A phenylalanine sits on a strand of our target, and the starting nanobody reaches it with all three of its binding loops, the CDRs. The target is a DUF736 domain-containing protein from Maricaulaceae.

Here is the target: MSKIGNLKPTGPGDFWSDLRGDIRTLSFKANIRIAAISDPSANPDAPTHRVYVRDAEGEMMELGGAWKRDINRGPNAGDQFLSVTLDDPSFPHPLNFAVFKDGDVASATWRRRQEQSA

And here is the starting nanobody: QVQLVESGGGLVQPGGSLRLSCAASGSDSIPSIMGWYRQAPGKQRELVAHIFLEHNARYADSVKGRFTISRDNAKNTVYLQMNSLKPEDTAVYYCNEVAYYADDDDYYDLYGDTSWGQGTQVTVSS

Predicted complex (target, then binder):
Amino acid sequence: MSKIGNLKPTGPGDFWSDLRGDIRTLSFKANIRIAAISDPSANPDAPTHRVYVRDAEGEMMELGGAWKRDINRGPNAGDQFLSVTLDDPSFPHPLNFAVFKDGDVASATWRRRQEQSA
Amino acid sequence: QVQLVESGGGLVQPGGSLRLSCAASGSDSIPSIMGWYRQAPGKQRELVAHIFLEHNARYADSVKGRFTISRDNAKNTVYLQMNSLKPEDTAVYYCNEVAYYADDDDYYDLYGDTSWGQGTQVTVSS
Repeated sequence: MSKIGNLKPTGPGDFWSDLRGDIRTLSFKANIRIAAISDPSANPDAPTHRVYVRDAEGEMMELGGAWKRDINRGPNAGDQFLSVTLDDPSFPHPLNFAVFKDGDVASATWRRRQEQSA
Repeated sequence: QVQLVESGGGLVQPGGSLRLSCAASGSDSIPSIMGWYRQAPGKQRELVAHIFLEHNARYADSVKGRFTISRDNAKNTVYLQMNSLKPEDTAVYYCNEVAYYADDDDYYDLYGDTSWGQGTQVTVSS
């Protein structure tokens, strides 16, 4: 799993309410904001956050969504993370990554998908 | 295949200090939890400390305030600084890594594979 970015909590909410930072891969670099949806859908498959990217004119445009999830296994079971999806017509595929808390900041991590070993 | 190699064990007097190191090789997993377990003769292996990423450390109650876990991700190495050692800390100390994976579109669940080192003996005796 590769680290592709760093985010910090901003504003008065909890750690997951408003995160800002940068994402960088070999071909993609963006200043992003991940913001909790204040009136979330009752649908459990609906995103819990919207993801915005700063465009060339400096305006924030919505480029994706995120889902706050629980870690279900291992010594950190019960901790939370964000599952993030960004997509754009210029992407050959959606960009999927996870955001984990690391002390007072967050790390965006990417890993090529692997088959479950159980 | 992850391989974990512990070092830094030995014999020390009560109140003394030791620093354990565990180097991981063959691991490409980030994030992962690295940590230390210990097993005294005739007892079950128990958690001592673990750390997720660089800053999320957790400790067994019996070692809080005396032991400090830290991690150097650039070297794939975890450290355990053991201070104010007591005879009851005598055990074989095992390095452990739990690597997290997503399965398919499975950022909804993360799965962990577990690896263990060979162990290093810590003996606290006068």

Every structure and outcome we discuss comes from computation, with nothing measured by experiment. Numbering runs sequentially along each chain rather than by an antibody scheme, and substitutions are always in the binder.

## Variant 1

For P31V+G112A, predicted affinity rises sharply over the starting design. In CDR1, V31 keeps proline's contact with that phenylalanine, target F100, but lets go of target T109. Its neighbour I30 now settles against target F100 and W110 and makes a backbone hydrogen bond to T109. In CDR3, A112 only grazes target R73.

Removing proline may free CDR1 to seat I30, though we cannot separate the two substitutions. Binder R58 loses its polar contacts, yet this variant becomes the current lead.

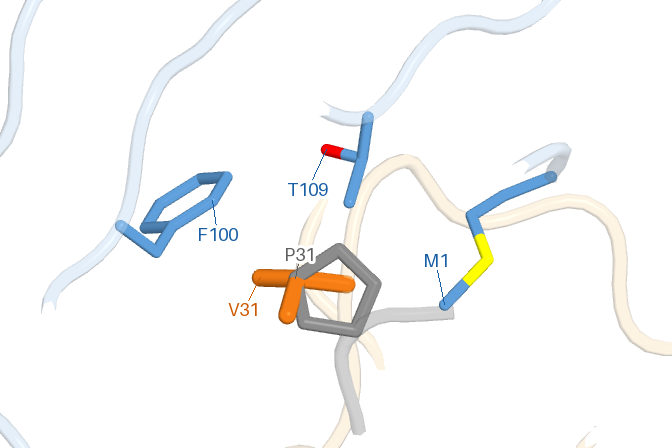
P31V beside target M1, F100 and T109, with the old side chain gray, the new one orange and target residues blue. Only one of the repeated predictions is pictured each time, with dashes for its possible hydrogen bonds; a bond that most other predictions lack is treated as absent in the text.

## Variant 2

Next we modify the binder through I33T+H55L, and its computed affinity rises. In CDR1, T33 still rests against target P75, and it hydrogen-bonds to target N76, which isoleucine could only touch. Binder Y100 also gains a hydrogen bond to that asparagine. In CDR2, L55 keeps histidine's contacts with target D102.

A small hydroxyl side chain plausibly suits this partly polar loop. Both substitutions go into the current lead.

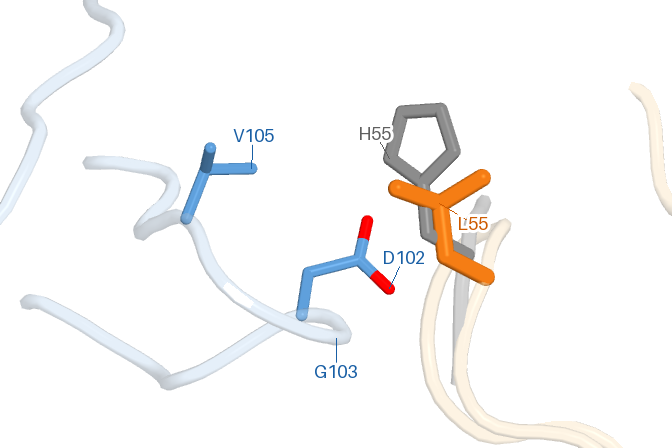
H55L beside target D102, G103 and V105.

## Variant 3

With S29R+V98L, binding is expected to fall far below the current lead. In CDR1, R29 merely brushes target M1 and R111, as serine did. In CDR3, the longer L98 extends valine's contact with target P75 to N76.

Meanwhile binder I30 comes away from target A98, T109 and W110. That loss may be the real cost, and we keep neither substitution.

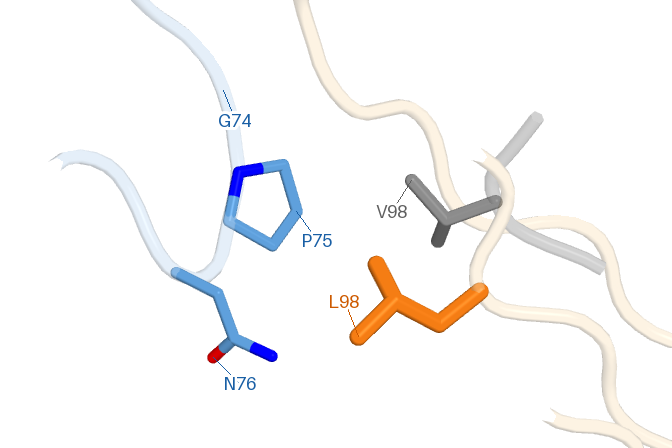
V98L beside target G74, P75 and N76.

## Variant 4

Now L55M+A102D: predicted binding improves on the current lead. M55 preserves leucine's contacts with target D102. The binder's own position 102, in CDR3, goes from scarcely reaching target R111 to forming a salt bridge with it and lying against target R113.

Binder D28 and D103 gain salt bridges to R111 too. Acids gathering around an arginine are the likeliest explanation, although methionine may contribute. This is our new current lead.

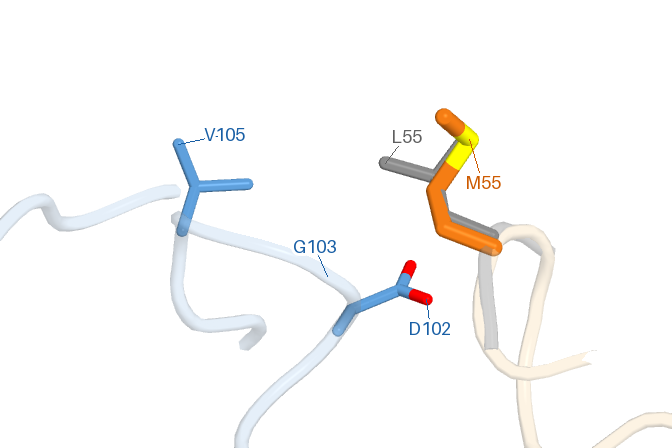
L55M beside target D102, G103 and V105.

## Variant 5

Judged against the current lead, V31F+T33W gives much poorer predicted binding. The complex cannot be placed reliably, so we have no new contacts to read. V31 lay against target F100, and T33 against target P75 and N76. Large aromatic rings may not fit there, and we drop both.

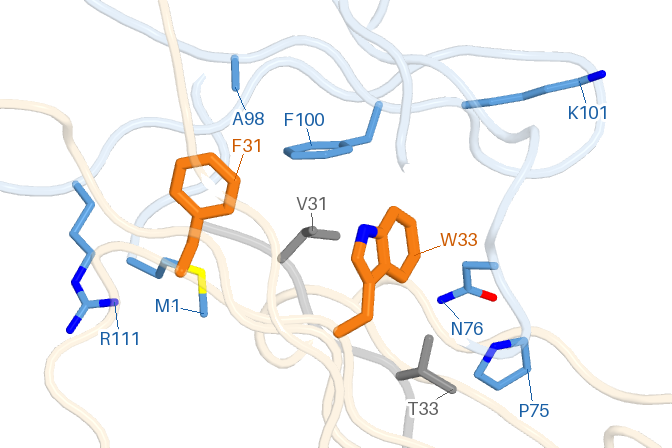
T33W and V31F with target M1, P75, N76, A98, F100, K101 and R111.

## Variant 6

Think of S29Y+Y107E as a predicted downgrade. Y29 leans on target M1 but gives up serine's backbone hydrogen bond to it. In CDR3, E107 finds no lasting partner, whereas tyrosine made a backbone hydrogen bond to target R69.

Binder D103 also loses its bridge to target R111. These side chains may be disturbing the main chain, and the current lead stands.

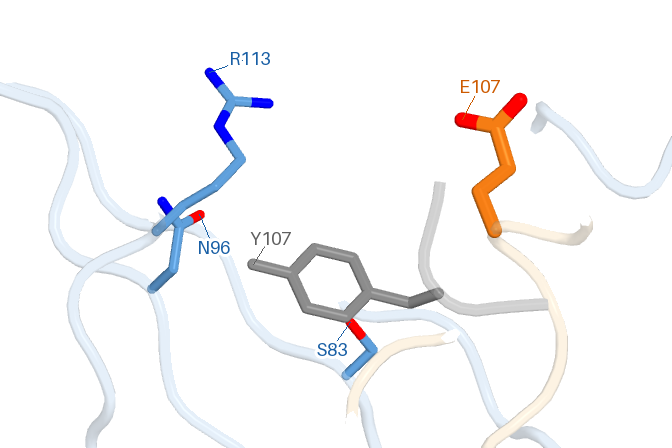
Y107E with target S83, N96 and R113.

## Variant 7

For N56Y+D109N, modelled affinity falls relative to the current lead. In CDR2, N56 hydrogen-bonded to the backbone of target K101 and G103, and tyrosine does not. In CDR3, D109 had a hydrogen bond to target N72 and a salt bridge to target R73; neutral asparagine keeps neither. Either loss could explain the decline, and we discard the pair.

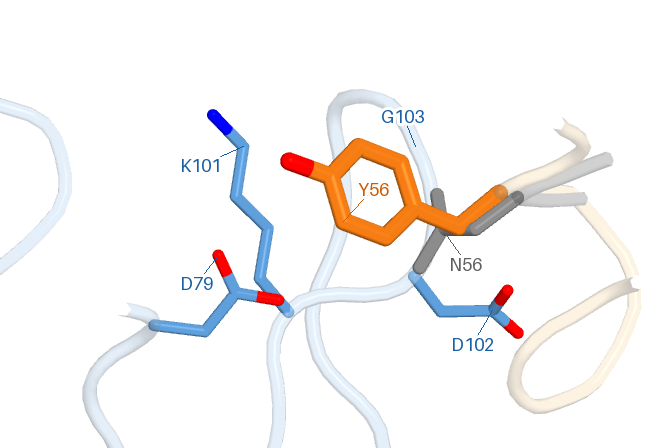
N56Y with target D79, K101, D102 and G103.

## Variant 8

We alter the binder through E54D+D102G, and its predicted affinity drops steeply. In CDR2, D54 behaves like glutamate, making a backbone hydrogen bond to target D102 while sitting near its like charge.

Binder G102, however, loses hold of target R111 and R113. The binder repositions, and its D28 and D103 lose their bridges to R111, suggesting that these acids support one another. The current lead stays.

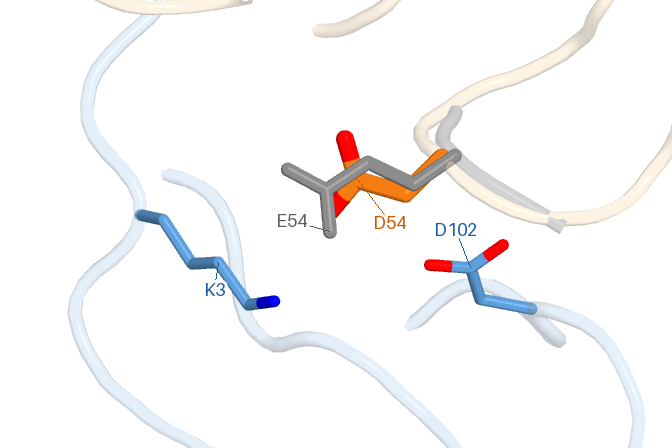
E54D with target K3 and D102.

## Variant 9

With Y107F+D113E, binding is expected to stay about level with the current lead. F107 loses the backbone hydrogen bond to target R69, so that bond seems dispensable. Position 113, in CDR3, has no lasting contact with either acid. We carry neither forward.

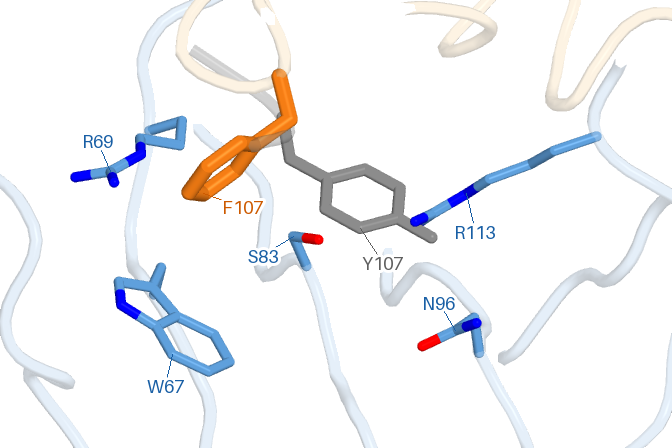
Y107F with target W67, R69, S83, N96 and R113.

## Variant 10

Now Y101E+A112T, both in CDR3: predicted binding deteriorates badly. E101 only skims target R111, as tyrosine did, so an acid nearby does not guarantee a salt bridge. T112 makes firmer contact with target R73 than alanine did.

Over in CDR1, D28 and S29 lose their backbone hydrogen bonds to target R111 and M1. The local contacts do not explain why, and we keep the current lead.

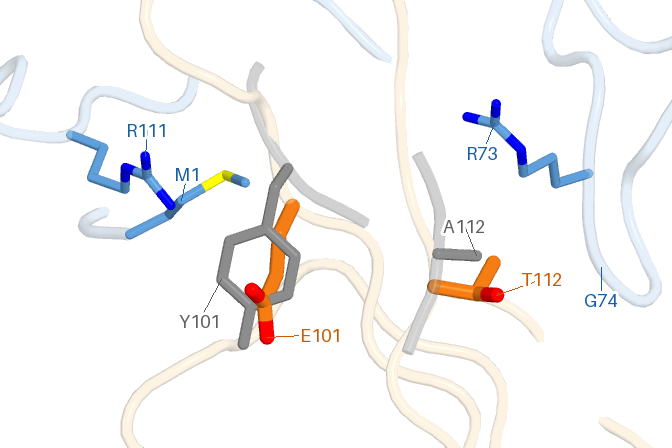
A112T and Y101E with target M1, R73, G74 and R111.

## Variant 11

Judged against the current lead, I30D+D102N weakens predicted binding. I30 nestled among target A98, F100, T109, W110 and R111; aspartate abandons that patch for target M1. Binder N102 has aspartate's shape without its charge, and the bridge to target R111 goes.

A charge in a largely nonpolar patch and a missing charge beside an arginine could both hurt. Neither is retained.

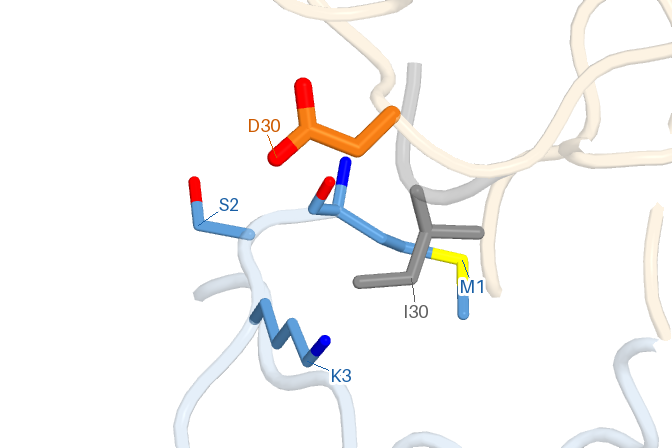
I30D with target M1, S2 and K3, the old binder laid onto the new pose.

## Variant 12

Think of T33I+D102A as a step down in computed binding. Both restore starting residues. I33 touches target P75 and N76 without threonine's hydrogen bond. Binder A102 makes a backbone hydrogen bond to target R111 but no salt bridge. This fits our reading of the earlier gains, without separating the two, and the current lead holds.

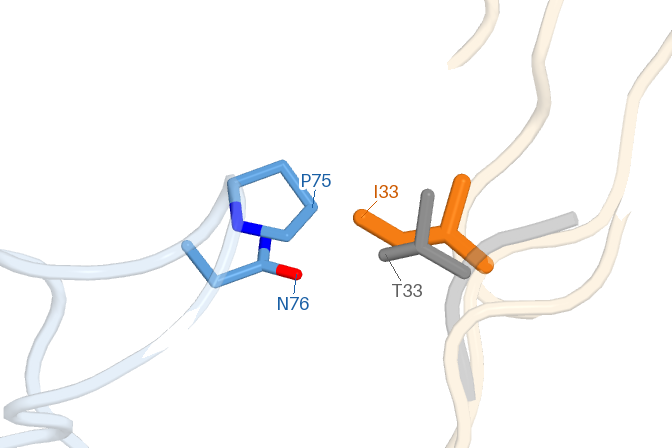
T33I beside target P75 and N76.

## Variant 13

For R58Y+D106E, predicted affinity stays roughly level with the current lead. Neither position 58 in CDR2 nor 106 in CDR3 engages the target consistently, before or after. That probably explains their tolerance, and we leave them as they were.

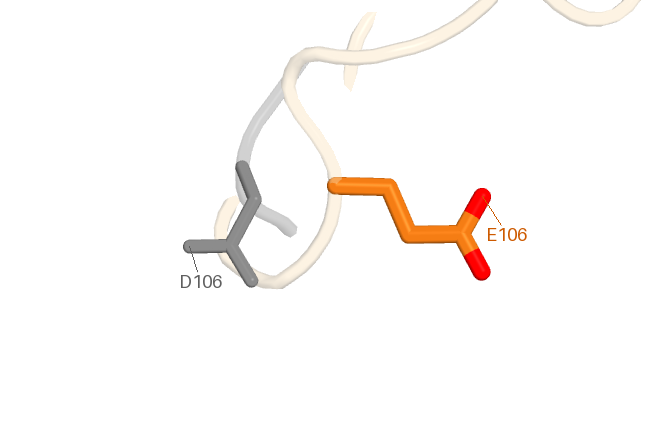
D106E, with no target residue close enough to be drawn.

## Variant 14

We change the binder through I30V+D103A, and its modelled affinity falls. Valine is only one carbon smaller than isoleucine, yet V30 loses the patch around target F100 and just grazes M1 and T109. A103 gives up aspartate's bridge to target R111 and its hydrogen bonds with target Q114 and Q116. Both trims may cost something, so we keep the current lead.

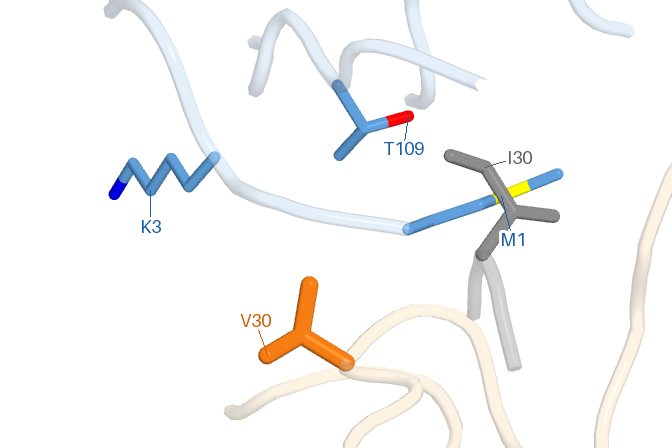
I30V with target M1, K3 and T109, the old binder laid onto the new pose.

## Variant 15

With M55G+L110I, binding is expected to decrease greatly from the current lead. In CDR3, I110 keeps leucine's contacts with target I71, F81 and F100, and adds a backbone hydrogen bond to target N72.

G55 loses target D102 altogether, and the binder sits differently. Histidine, leucine and methionine all held that contact, so position 55 may need a substantial side chain. We take neither substitution.

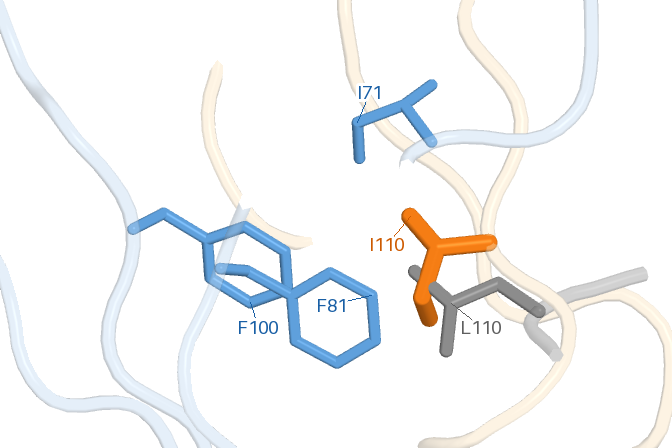
L110I beside target I71, F81 and F100.

## Variant 16

Now Y100G+D103Y: predicted binding deteriorates severely. Binder Y100, in CDR3, lay against target I71, R73 and N76 and hydrogen-bonded to the latter two. Glycine does none of this.

Y103 only brushes target R111, with no charge to pair with it, and the binder moves. We have probably removed two anchors at once, and the current lead remains.

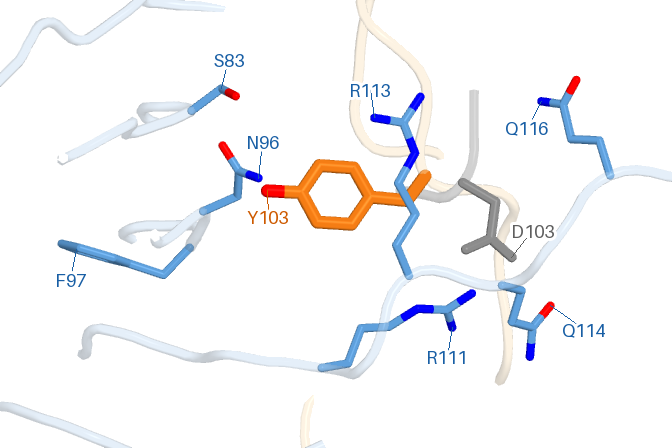
D103Y with target S83, N96, F97, R111, R113, Q114 and Q116.

## Variant 17

Judged against the current lead, Y100R+L110F gives far weaker predicted binding, and no dependable arrangement of the complex emerges. Arginine would replace tyrosine's ring with a positive charge near target R73. Phenylalanine might crowd the space leucine filled among target I71, F81 and F100. These remain guesses, and we drop both.

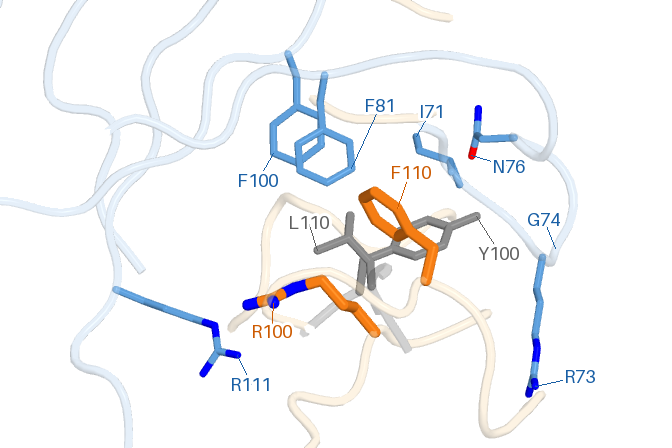
Y100R and L110F with target I71, R73, G74, N76, F81, F100 and R111.

## What the target asks for

Our best design is variant 4, carrying P31V+I33T+H55M+A102D+G112A. Its modelled interface is confident, and its predicted binding is far better than at the start.

Here is its sequence: QVQLVESGGGLVQPGGSLRLSCAASGSDSIVSTMGWYRQAPGKQRELVAHIFLEMNARYADSVKGRFTISRDNAKNTVYLQMNSLKPEDTAVYYCNEVAYYDDDDDYYDLYADTSWGQGTQVTVSS

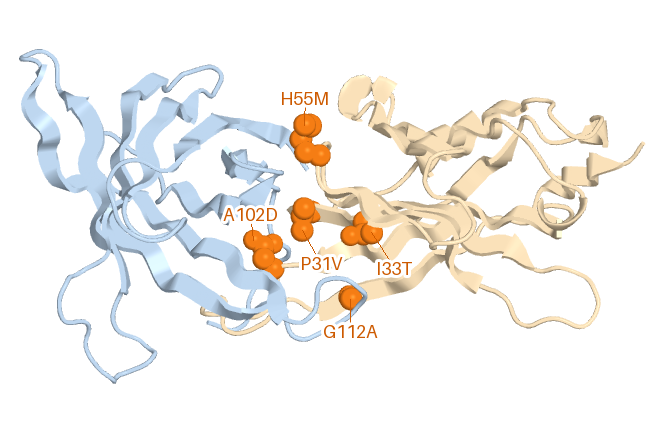
The final complex, target pale blue and binder pale orange, with side chains that differ from the start as orange spheres.

Substitutions came in pairs, so each preference is an inference. Around target F100, the predictions favor aliphatic side chains: binder I30, V31 and L110. At target R111 they favor acids, binder D28, D102 and D103, with binder D109 meeting target R73.

Along the target loop from R73 to N76, they favor residues that combine close contact with hydrogen bonding, binder Y100 and T33. Beside target D102, they favor a sizeable residue such as binder M55, with N56 bonding to the neighbouring backbone.

The predictions discourage large rings at binder positions 31, 33, 56 and 110, bulk at 29, shrinking or charging I30, glycine at 55 or 100, and neutralising the salt-bridging acids. Binder positions 58, 106 and 113 make no lasting contact and appear to tolerate the changes we tried.